The target was the YwpF-like protein from Priestia koreensis.

Target sequence: MKTFKLVALTVVVGEENENRHPIELLDGLIINQEDGENHWTIEALVESKYVELFQELDQEKQPFTIQATITKSSNDPATFKVSVAKITVFEHTVSILLDGILLARKLSIAETILEDLISRGLEGEQLLEHFKERIHYKTIPHSK

Starting nanobody, numbered sequentially along the chain: EVQLVESGGGLVQAGGSLRLSCVASGIIIEKVIMAWYRQPPGNERDWVATIFSRTALYADSVKGRFTVSRDNAKNTLYLQMNSLEPEDTATYYCWDFRRNIWGQGTLVTVSS

Folding the sequences together gives this model.
């Protein structure tokens, strides 16, 4: 197993990961179990005021999404699907242990559009035309 | 049916203060996690503050200036904003964490 420095942690909530809730870390570690099953463990040391947030996230043992910045603050965050494994309360701090999996890098907008069009059976010139139309629409800012 | 209604926004000069209200119906806010988010013009929503039964959390950009509280008798969430800066200009929303329900928002404009 390999251990890395957890530099930043954000809980992402909502059905389409629309609400980001940054977590102020006192310290943190992230562990790749290297078990061939893509299992990762995240340990976050936080102030005790965070206990209710993670107790709420632990309800019904439902998985949730996090973003973690690993090793250096300049690295792009990685996305994990996790659940609370343990909450350990100390005098003024809380250790939060999360278990889960590293999610594959999200497909770009272009890749997502292509996957959708191919799944609908589009090929050749029709695929290209629809792709150009969809990517142009997606890249135009919506002002509403 | 659950509804959240924000109010108290307006135009204020830098350095001023403003108190926002979020009146809830269909839920009892005493027992739920509530939050304030804000959306600056042309930007994504940003987290501002979260309130629990005993504690609150604040974004770094508002720590020491903003205070979240609730009045359980009025079923109302408050955001007290002090020492306002032009960068605080945004539409402010209250949010029910568990139900993922938003209010309509109230606009705060801070002029220099």
């Amino acid at each position: 197993m390999k251990t890395f420095k957890l530099v930043a942690l954000t809980v992402v909530v909502g059905e389409e990961n629309e609400n980001r809730h940054p977590i102020e870390l006192l310290d943190g570690l992230i562990i790749n179990q290297e078990d061939g099953e893509n299992h990762w463990t995240i340990e976050a040391l936080v102030e005790s005021k965070y206990v209710e947030l993670f107790q709420e996230l632990d309800q019904e043992k439902q998985p949730f999404t996090i973003q973690a910045t690993i090793t250096k603050s300049s690295n792009d965050p990685a996305t994990f699907k996790v659940s609370v494994a343990k909450i350990t309360v100390f005098e003024h701090t809380v250790s939060i242990l999360l278990d889960g999996i590293l999610l594959a890098r999200k497909l770009s907008i272009a890749e997502t559009i292509l996957e959708d069009l191919i799944s609908r059976g589009l090929e050749g010139e029709q695929l290209l035309e629809h792709f150009k139309e969809r990517i142009h629409y997606k890249t135009i800012p919506h002002s509403k | 049916e659950v509804q959240l209604v924000e109010s108290g926004g307006g135009l204020v000069q830098a350095g001023g203060s403003l108190r926002l209200s979020c009146v809830a119906s269909g839920i009892i806010i005493e027992k739920v996690i509530m939050a304030w988010y804000r959306q600056p013009p042309g930007n994504e929503r940003d987290w501002v503050a979260t309130i629990f039964s005993r504690t609150a959390l604040y974004a770094d950009s508002v720590k020491g200036r903003f205070t979240v509280s609730r009045d359980n008798a009025k079923n109302t969430l408050y955001l007290q904003m002090n020492s306002l800066e032009p960068e605080d200009t945004a539409t402010y929303y209250c949010w029910d964490f568990r139900r993922n329900i938003w209010g309509q928002g109230t606009l705060v404009t801070v002029s220099s």

Every structure described here, and every gain, loss or lack of effect, was computed rather than measured.

The first variant changed the binder's Ile33 to Leu, Thr55 to Asn and Phe97 to Met. Ile33 in CDR1 had rested against target Glu56, Thr55 in CDR2 against target Lys49, and Phe97 in CDR3 against target Val13, Leu53, Glu56 and Leu57. Predicted affinity fell sharply, and no reliable binding pose emerged. Reshaping three contacts at once may have spoiled the fit, but no single change could be blamed.

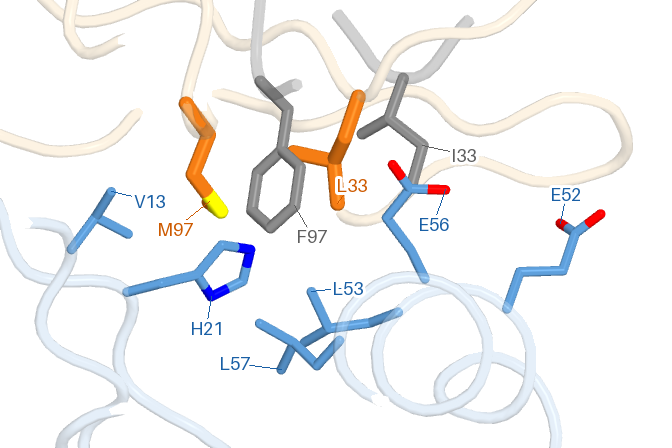
Phe97 to Met and Ile33 to Leu near target Val13, Leu53, Glu56 and Leu57, with old side chains in gray, new ones in orange and target residues in blue. Dashes in these pictures mark polar contacts in a single prediction; the discussion ignores those that don't recur across predictions.

The next variant combined Thr50 to Leu, Thr55 to Ile and Phe97 to Asp. Thr50 in CDR2 had formed a hydrogen bond with target His21, while Thr55 had touched target Lys49 and Phe97 a largely hydrophobic patch. The combination was expected to hurt badly, and the binder could not be placed with confidence. It removed two hydroxyl groups and put a negative charge beside the target's leucines and Glu56, any of which might have been costly.

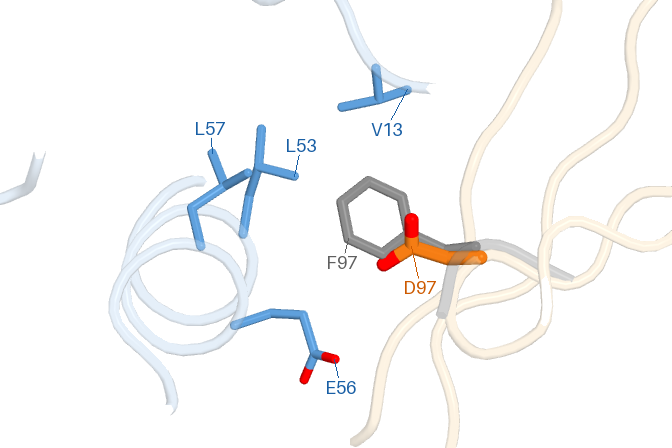
Phe97 to Asp, overlaid on the parent's pose, with target Val13, Leu53, Glu56 and Leu57.

Binder Leu57, a CDR2 residue lying against target Lys49 and Tyr50, was changed to Tyr. This brought a large fall in predicted affinity and left the pose uncertain. A long, rigid aromatic side chain probably did not fit the space that leucine had filled.

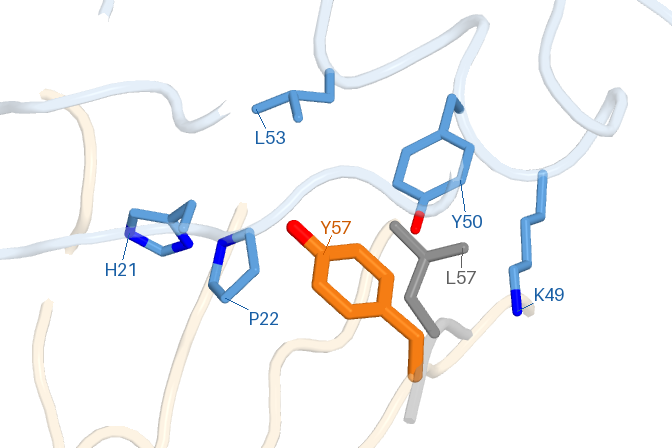
Leu57 to Tyr near target Lys49, Tyr50 and Leu53.

Ile28 to Thr, Ser53 to Gly and Arg98 to Lys were tested together. Ile28 in CDR1 had no lasting contact with the target. Ser53 in CDR2 had hydrogen-bonded to target Glu52 through both backbone and side chain, and Arg98 in CDR3 had packed against target Glu56 and formed a salt bridge with it. Predicted affinity dropped steeply, with no dependable pose. Glycine lacks the hydroxyl and loosens a loop, and lysine offers fewer hydrogen bond donors than arginine, so either could have contributed.

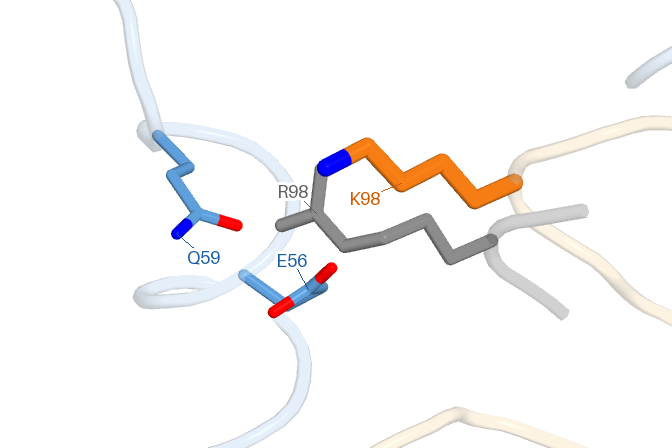
Arg98 to Lys beside target Glu56 and Gln59.

A single change, Arg98 to Ser, then probed the binder's salt bridge to target Glu56. It was expected to hurt greatly, and no convincing complex formed in the prediction. Serine is short and uncharged, which suggested that this position needed arginine's reach, its charge or both.

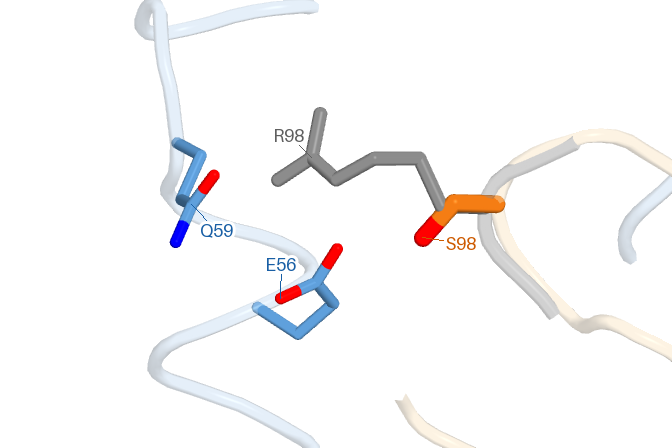
Arg98 to Ser, overlaid on the parent's pose, with target Glu56 and Gln59.

Binder Ser53, with its hydrogen bonds to target Glu52, was changed to Ile. Predicted affinity fell a long way, and the binder's position was unresolved. Isoleucine has no hydroxyl to offer a carboxylate, and its branched bulk may have kept the loop from approaching.

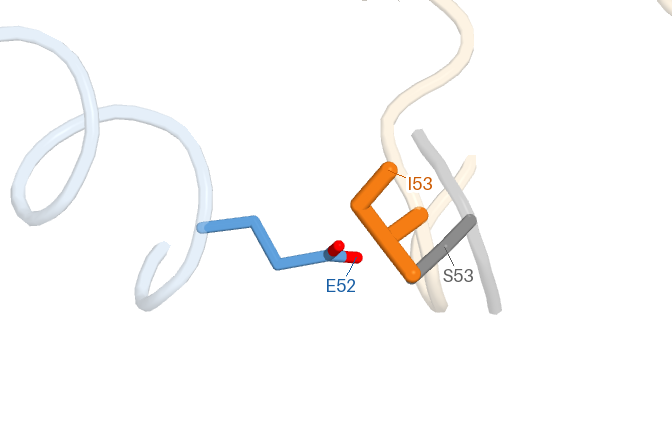
Ser53 to Ile, overlaid on the parent's pose, with target Glu52.

Trp95 in CDR3, which had packed against Val13 and Asn19 on the target's strands, was changed to His. Predicted affinity rose, and this variant became the parent sequence. The smaller ring only grazed those two residues, but other contacts rearranged. Thr55 gained a hydrogen bond to target Glu52 as Ser53 lost its backbone bond there, and Phe97 traded target Leu53 and Glu56 for Val11 and His21. The benefit may have come from this resettling, since histidine itself touched so little.

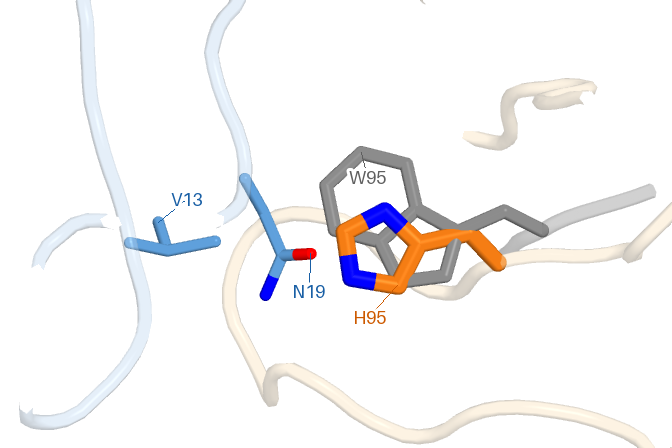
Trp95 to His near target Val13 and Asn19.

The following variant carried Ile33 to Gly, Phe52 to Arg and Arg98 to Lys. In the new parent sequence, Ile33 had touched target Leu53 and Glu56, and Phe52 in CDR2 target Glu52 and Glu56. Arg98 had hydrogen-bonded to the backbone of target Glu56 and leaned on target Leu57. The set was expected to hurt severely and gave no trustworthy pose. Any attraction between the new arginine and the glutamates was apparently not enough, perhaps because glycine removed hydrophobic packing.

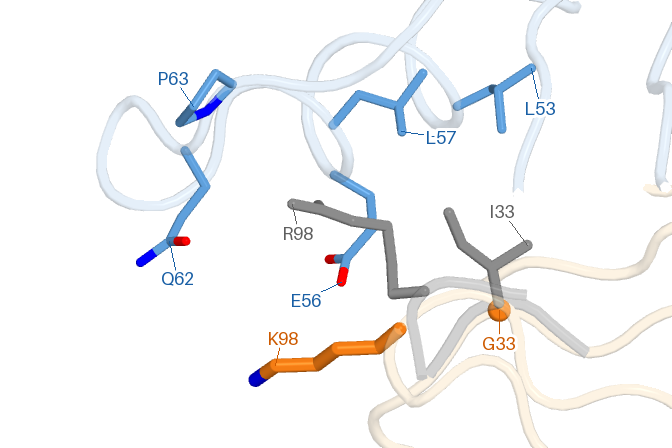
Arg98 to Lys and Ile33 to Gly, overlaid on the parent's pose, with target Leu53, Glu56 and Leu57.

Ile33 to Ser was tried alone, at the binder's contact with target Leu53 and Glu56. Predicted affinity fell markedly, and the pose could not be established. A small polar side chain probably left target Leu53 poorly covered, pointing to a need for nonpolar bulk at position 33.

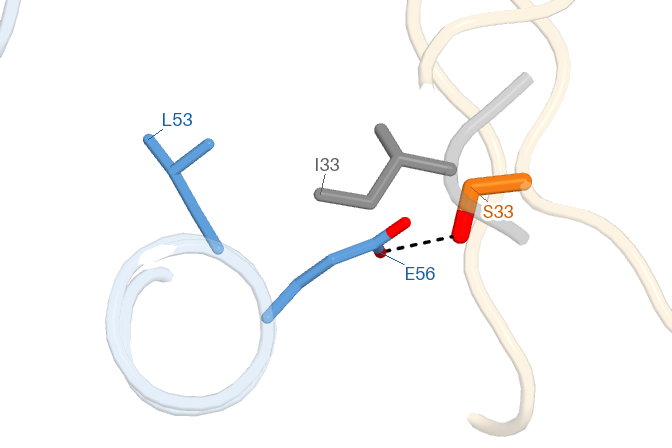
Ile33 to Ser near target Leu53 and Glu56.

Another variant joined Ile33 to Arg, Leu57 to Asn and Arg98 to Met. Ile33 had covered target Leu53 and Glu56, binder Leu57 had met target Lys49 and Tyr50, and Arg98 had reached target Glu56 and Leu57. The result was a steep fall in predicted affinity, again without a reliable pose. Two hydrophobic contacts had turned polar and a charged one nonpolar, and each was a plausible cause.

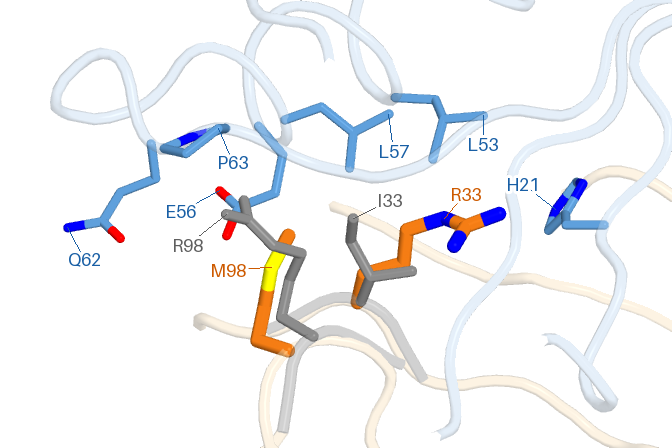
Arg98 to Met and Ile33 to Arg, overlaid on the parent's pose, with target Leu53, Glu56 and Leu57.

Binder Phe52, whose ring had lain against target Glu52 and Glu56, was changed to Ala. Predicted affinity rose sharply, and the change entered the parent sequence. Alanine touched target Leu53, while Ile33 reached target Leu57, Ser53 packed against target Glu52, and the Thr55 backbone gained a hydrogen bond to that glutamate. The ring had probably acted as a spacer, and removing it let the neighboring residues settle against the target's helix.

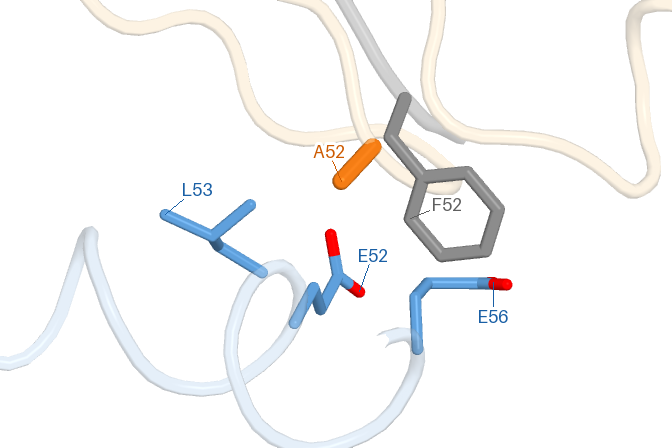
Phe52 to Ala near target Glu52, Leu53 and Glu56.

Arg54 in CDR2, which had hydrogen-bonded through its backbone to target Glu52, was changed to His. Predicted affinity was essentially unchanged, and the parent sequence kept arginine. Histidine made the same backbone bond, so the side chain seemed to matter little.

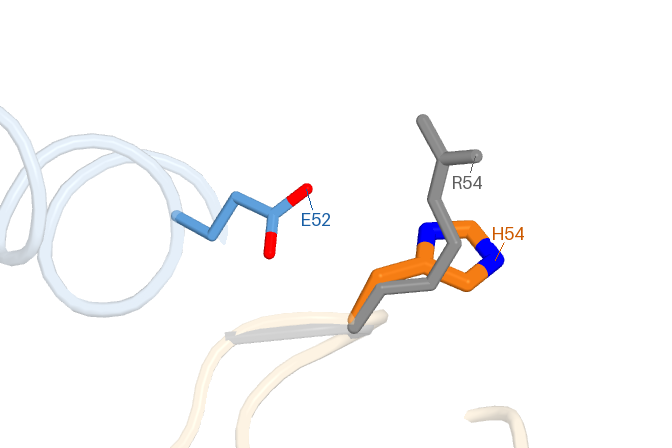
Arg54 to His beside target Glu52.

Ile33 to Met, Ala52 to Phe and Arg98 to Leu came next. Ile33 had spanned target Leu53, Glu56 and Leu57, Ala52 had touched target Leu53, and Arg98 had packed on target Leu57 and hydrogen-bonded to its backbone. Together the changes were expected to hurt considerably. Met33 contacted target Leu53 and Glu56, Phe52 target Glu52 and Leu53, and Leu98 only target Glu56. Ser53 gained a hydrogen bond to target Glu52, but Arg54 and Thr55 lost their backbone bonds to it. This fitted the idea of the ring as a spacer, although losing Arg98 could also have been responsible.

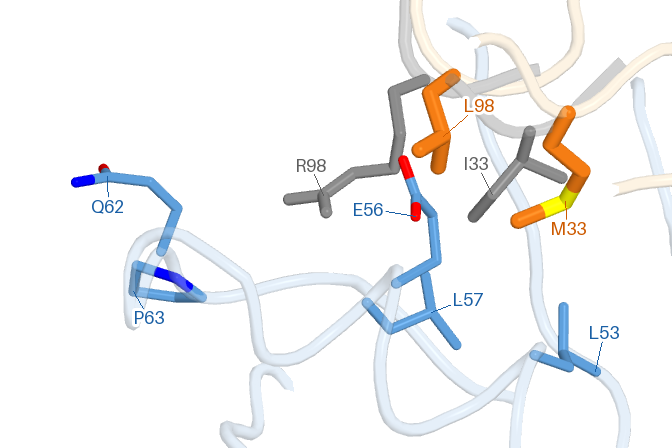
Ile33 to Met and Arg98 to Leu near target Leu53, Glu56 and Leu57.

Val32 to Thr, Ile33 to Met and His95 to Trp were then combined. Val32 in CDR1 had made no consistent contact, Ile33 had lain across target Leu53, Glu56 and Leu57, and His95 had only brushed target Val13 and Asn19. Predicted affinity rose, and all three changes passed into the parent sequence. Thr32 stayed clear of the target, Met33 packed against target Glu52, Leu53 and Glu56, and Trp95 against target Val13. In the framework, Tyr37 gained contact with target Asn19 and Glu44 a salt bridge with target Arg20. Ser53 exchanged packing on target Glu52 for a backbone hydrogen bond, while Thr50 and Ala52 lost some packing. No one change could be credited, but tryptophan's return suggested that the preference at position 95 depended on the surrounding residues.

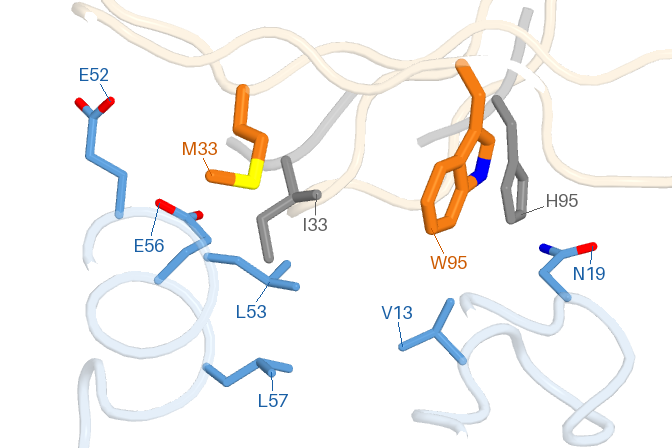
Ile33 to Met and His95 to Trp with target Val13, Asn19, Glu52, Leu53 and Glu56.

Binder Thr55 was changed to Leu. The threonine had packed against target Lys49, hydrogen-bonded to its backbone, and bonded to target Glu52 through both side chain and backbone. Predicted affinity fell heavily. The binder shifted, Leu55 met target Leu26 instead, and the contacts of Met33 with target Glu52 and of Tyr37 and Glu44 with target Arg20 were lost. The small, hydroxyl-bearing side chain had probably helped anchor the whole pose.

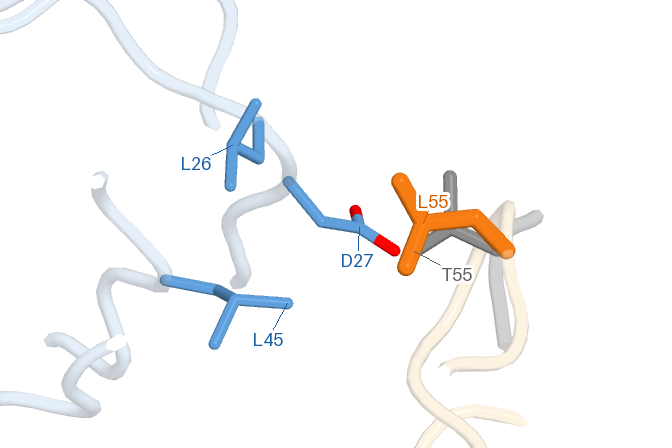
Thr55 to Leu, with the parent laid onto the new pose, near target Leu26, Asp27 and Leu45.

Leu57 to Tyr was revisited in this parent sequence, where the binder's leucine had nestled against target Lys49, Tyr50 and Leu53. Once more it was expected to hurt badly, and no credible pose was found. The same result in two backgrounds strengthened the inference that the site was too tight for tyrosine.

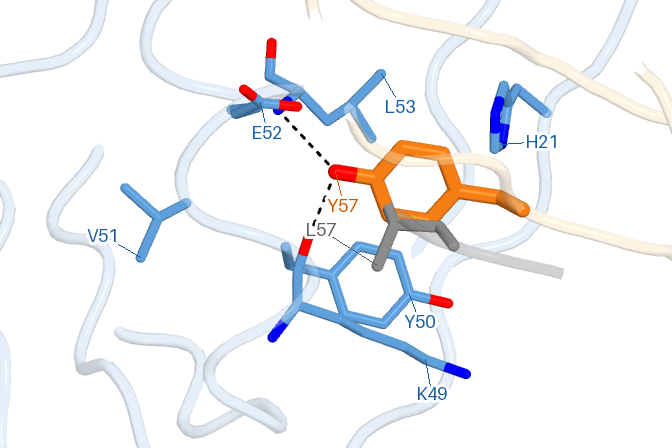
Leu57 to Tyr near target Lys49, Tyr50 and Leu53.

A further variant made Thr50 to Ile, Thr55 to Ser and Arg98 to Ser. Thr50 had hydrogen-bonded to target His21, and Thr55 to target Lys49 and Glu52. Arg98 had formed a salt bridge with target Glu56 and had packed against and hydrogen-bonded to target Gln59. Predicted affinity fell substantially. The binder adopted a different pose, with Ile50 on target Phe90, Ser55 bonded to target Asp27, and Ser98 at target Glu43 and Leu97. Arg98 to Ser had already been damaging alone, so the threonine changes could not be judged separately.

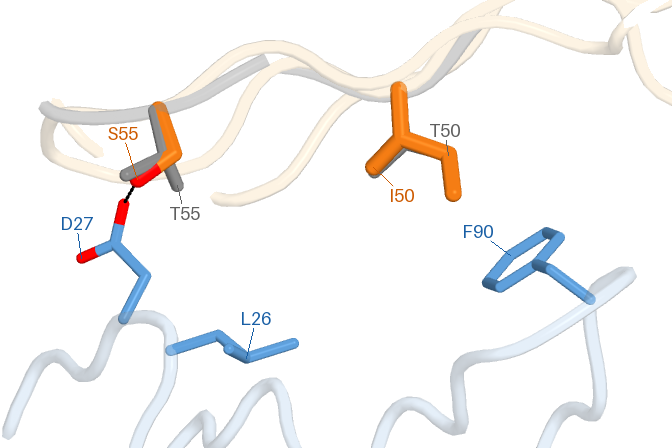
Thr55 to Ser and Thr50 to Ile, with the parent laid onto the new pose, near target Leu26, Asp27 and Phe90.

Ala56 in CDR2, only in glancing contact with target Lys49, was changed to Val. Predicted affinity held about level, and the change was not kept. Valine remained just as peripheral, and added packing between Thr50 and target His21 brought no evident benefit.

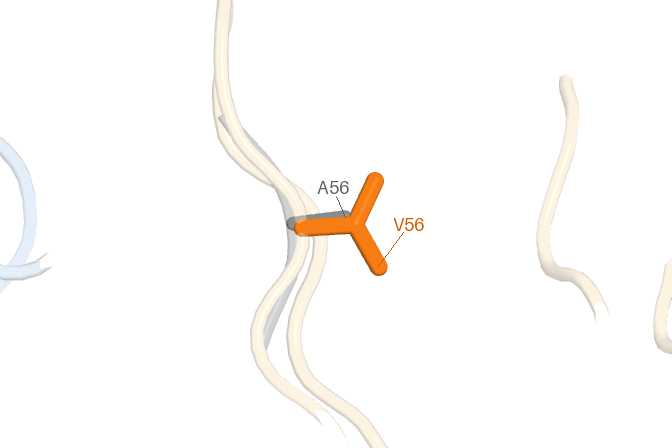
Ala56 to Val, with no target residue close enough to be drawn.

The best design overall differed from the start by Val32 to Thr, Ile33 to Met and Phe52 to Ala. Its predicted affinity was far higher, and its interface was modelled with confidence.

Final sequence: EVQLVESGGGLVQAGGSLRLSCVASGIIIEKTMMAWYRQPPGNERDWVATIASRTALYADSVKGRFTVSRDNAKNTLYLQMNSLEPEDTATYYCWDFRRNIWGQGTLVTVSS

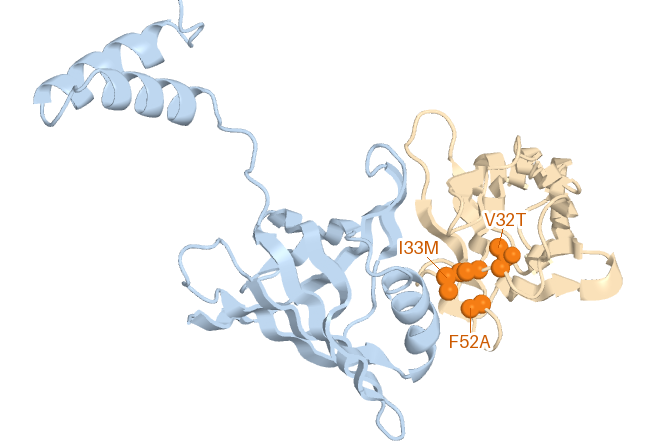
The final complex, with the target in pale blue, the binder in pale orange and side chains that differ from the start as orange spheres.

The predictions favored a binder that fitted closely against the target's helical stretch from Lys49 to Leu57. In CDR2, that meant a small alanine at position 52, serine at 53 and threonine at 55, with the backbone of residues 53 to 55 hydrogen-bonding to target Glu52. Around target Leu53, they favored nonpolar side chains: methionine or isoleucine at binder position 33, leucine at 57 and phenylalanine at 97, though the last was never changed alone. Arg98 supplied a long, positive side chain for target Glu56 and Gln59, and every variant that replaced it was predicted to bind much more weakly.

On the target's strands, the best model placed binder Tyr37, Glu44, Trp47, Thr50 and Trp102 along target Asn19 to Pro22, with Trp95 on target Val13. Histidine could also serve at position 95, and positions 54 and 56 tolerated the substitutions tried. The predictions argued against phenylalanine at binder position 52, tyrosine at 57, bulky nonpolar residues at 53 or 55, and serine at 33 or 98.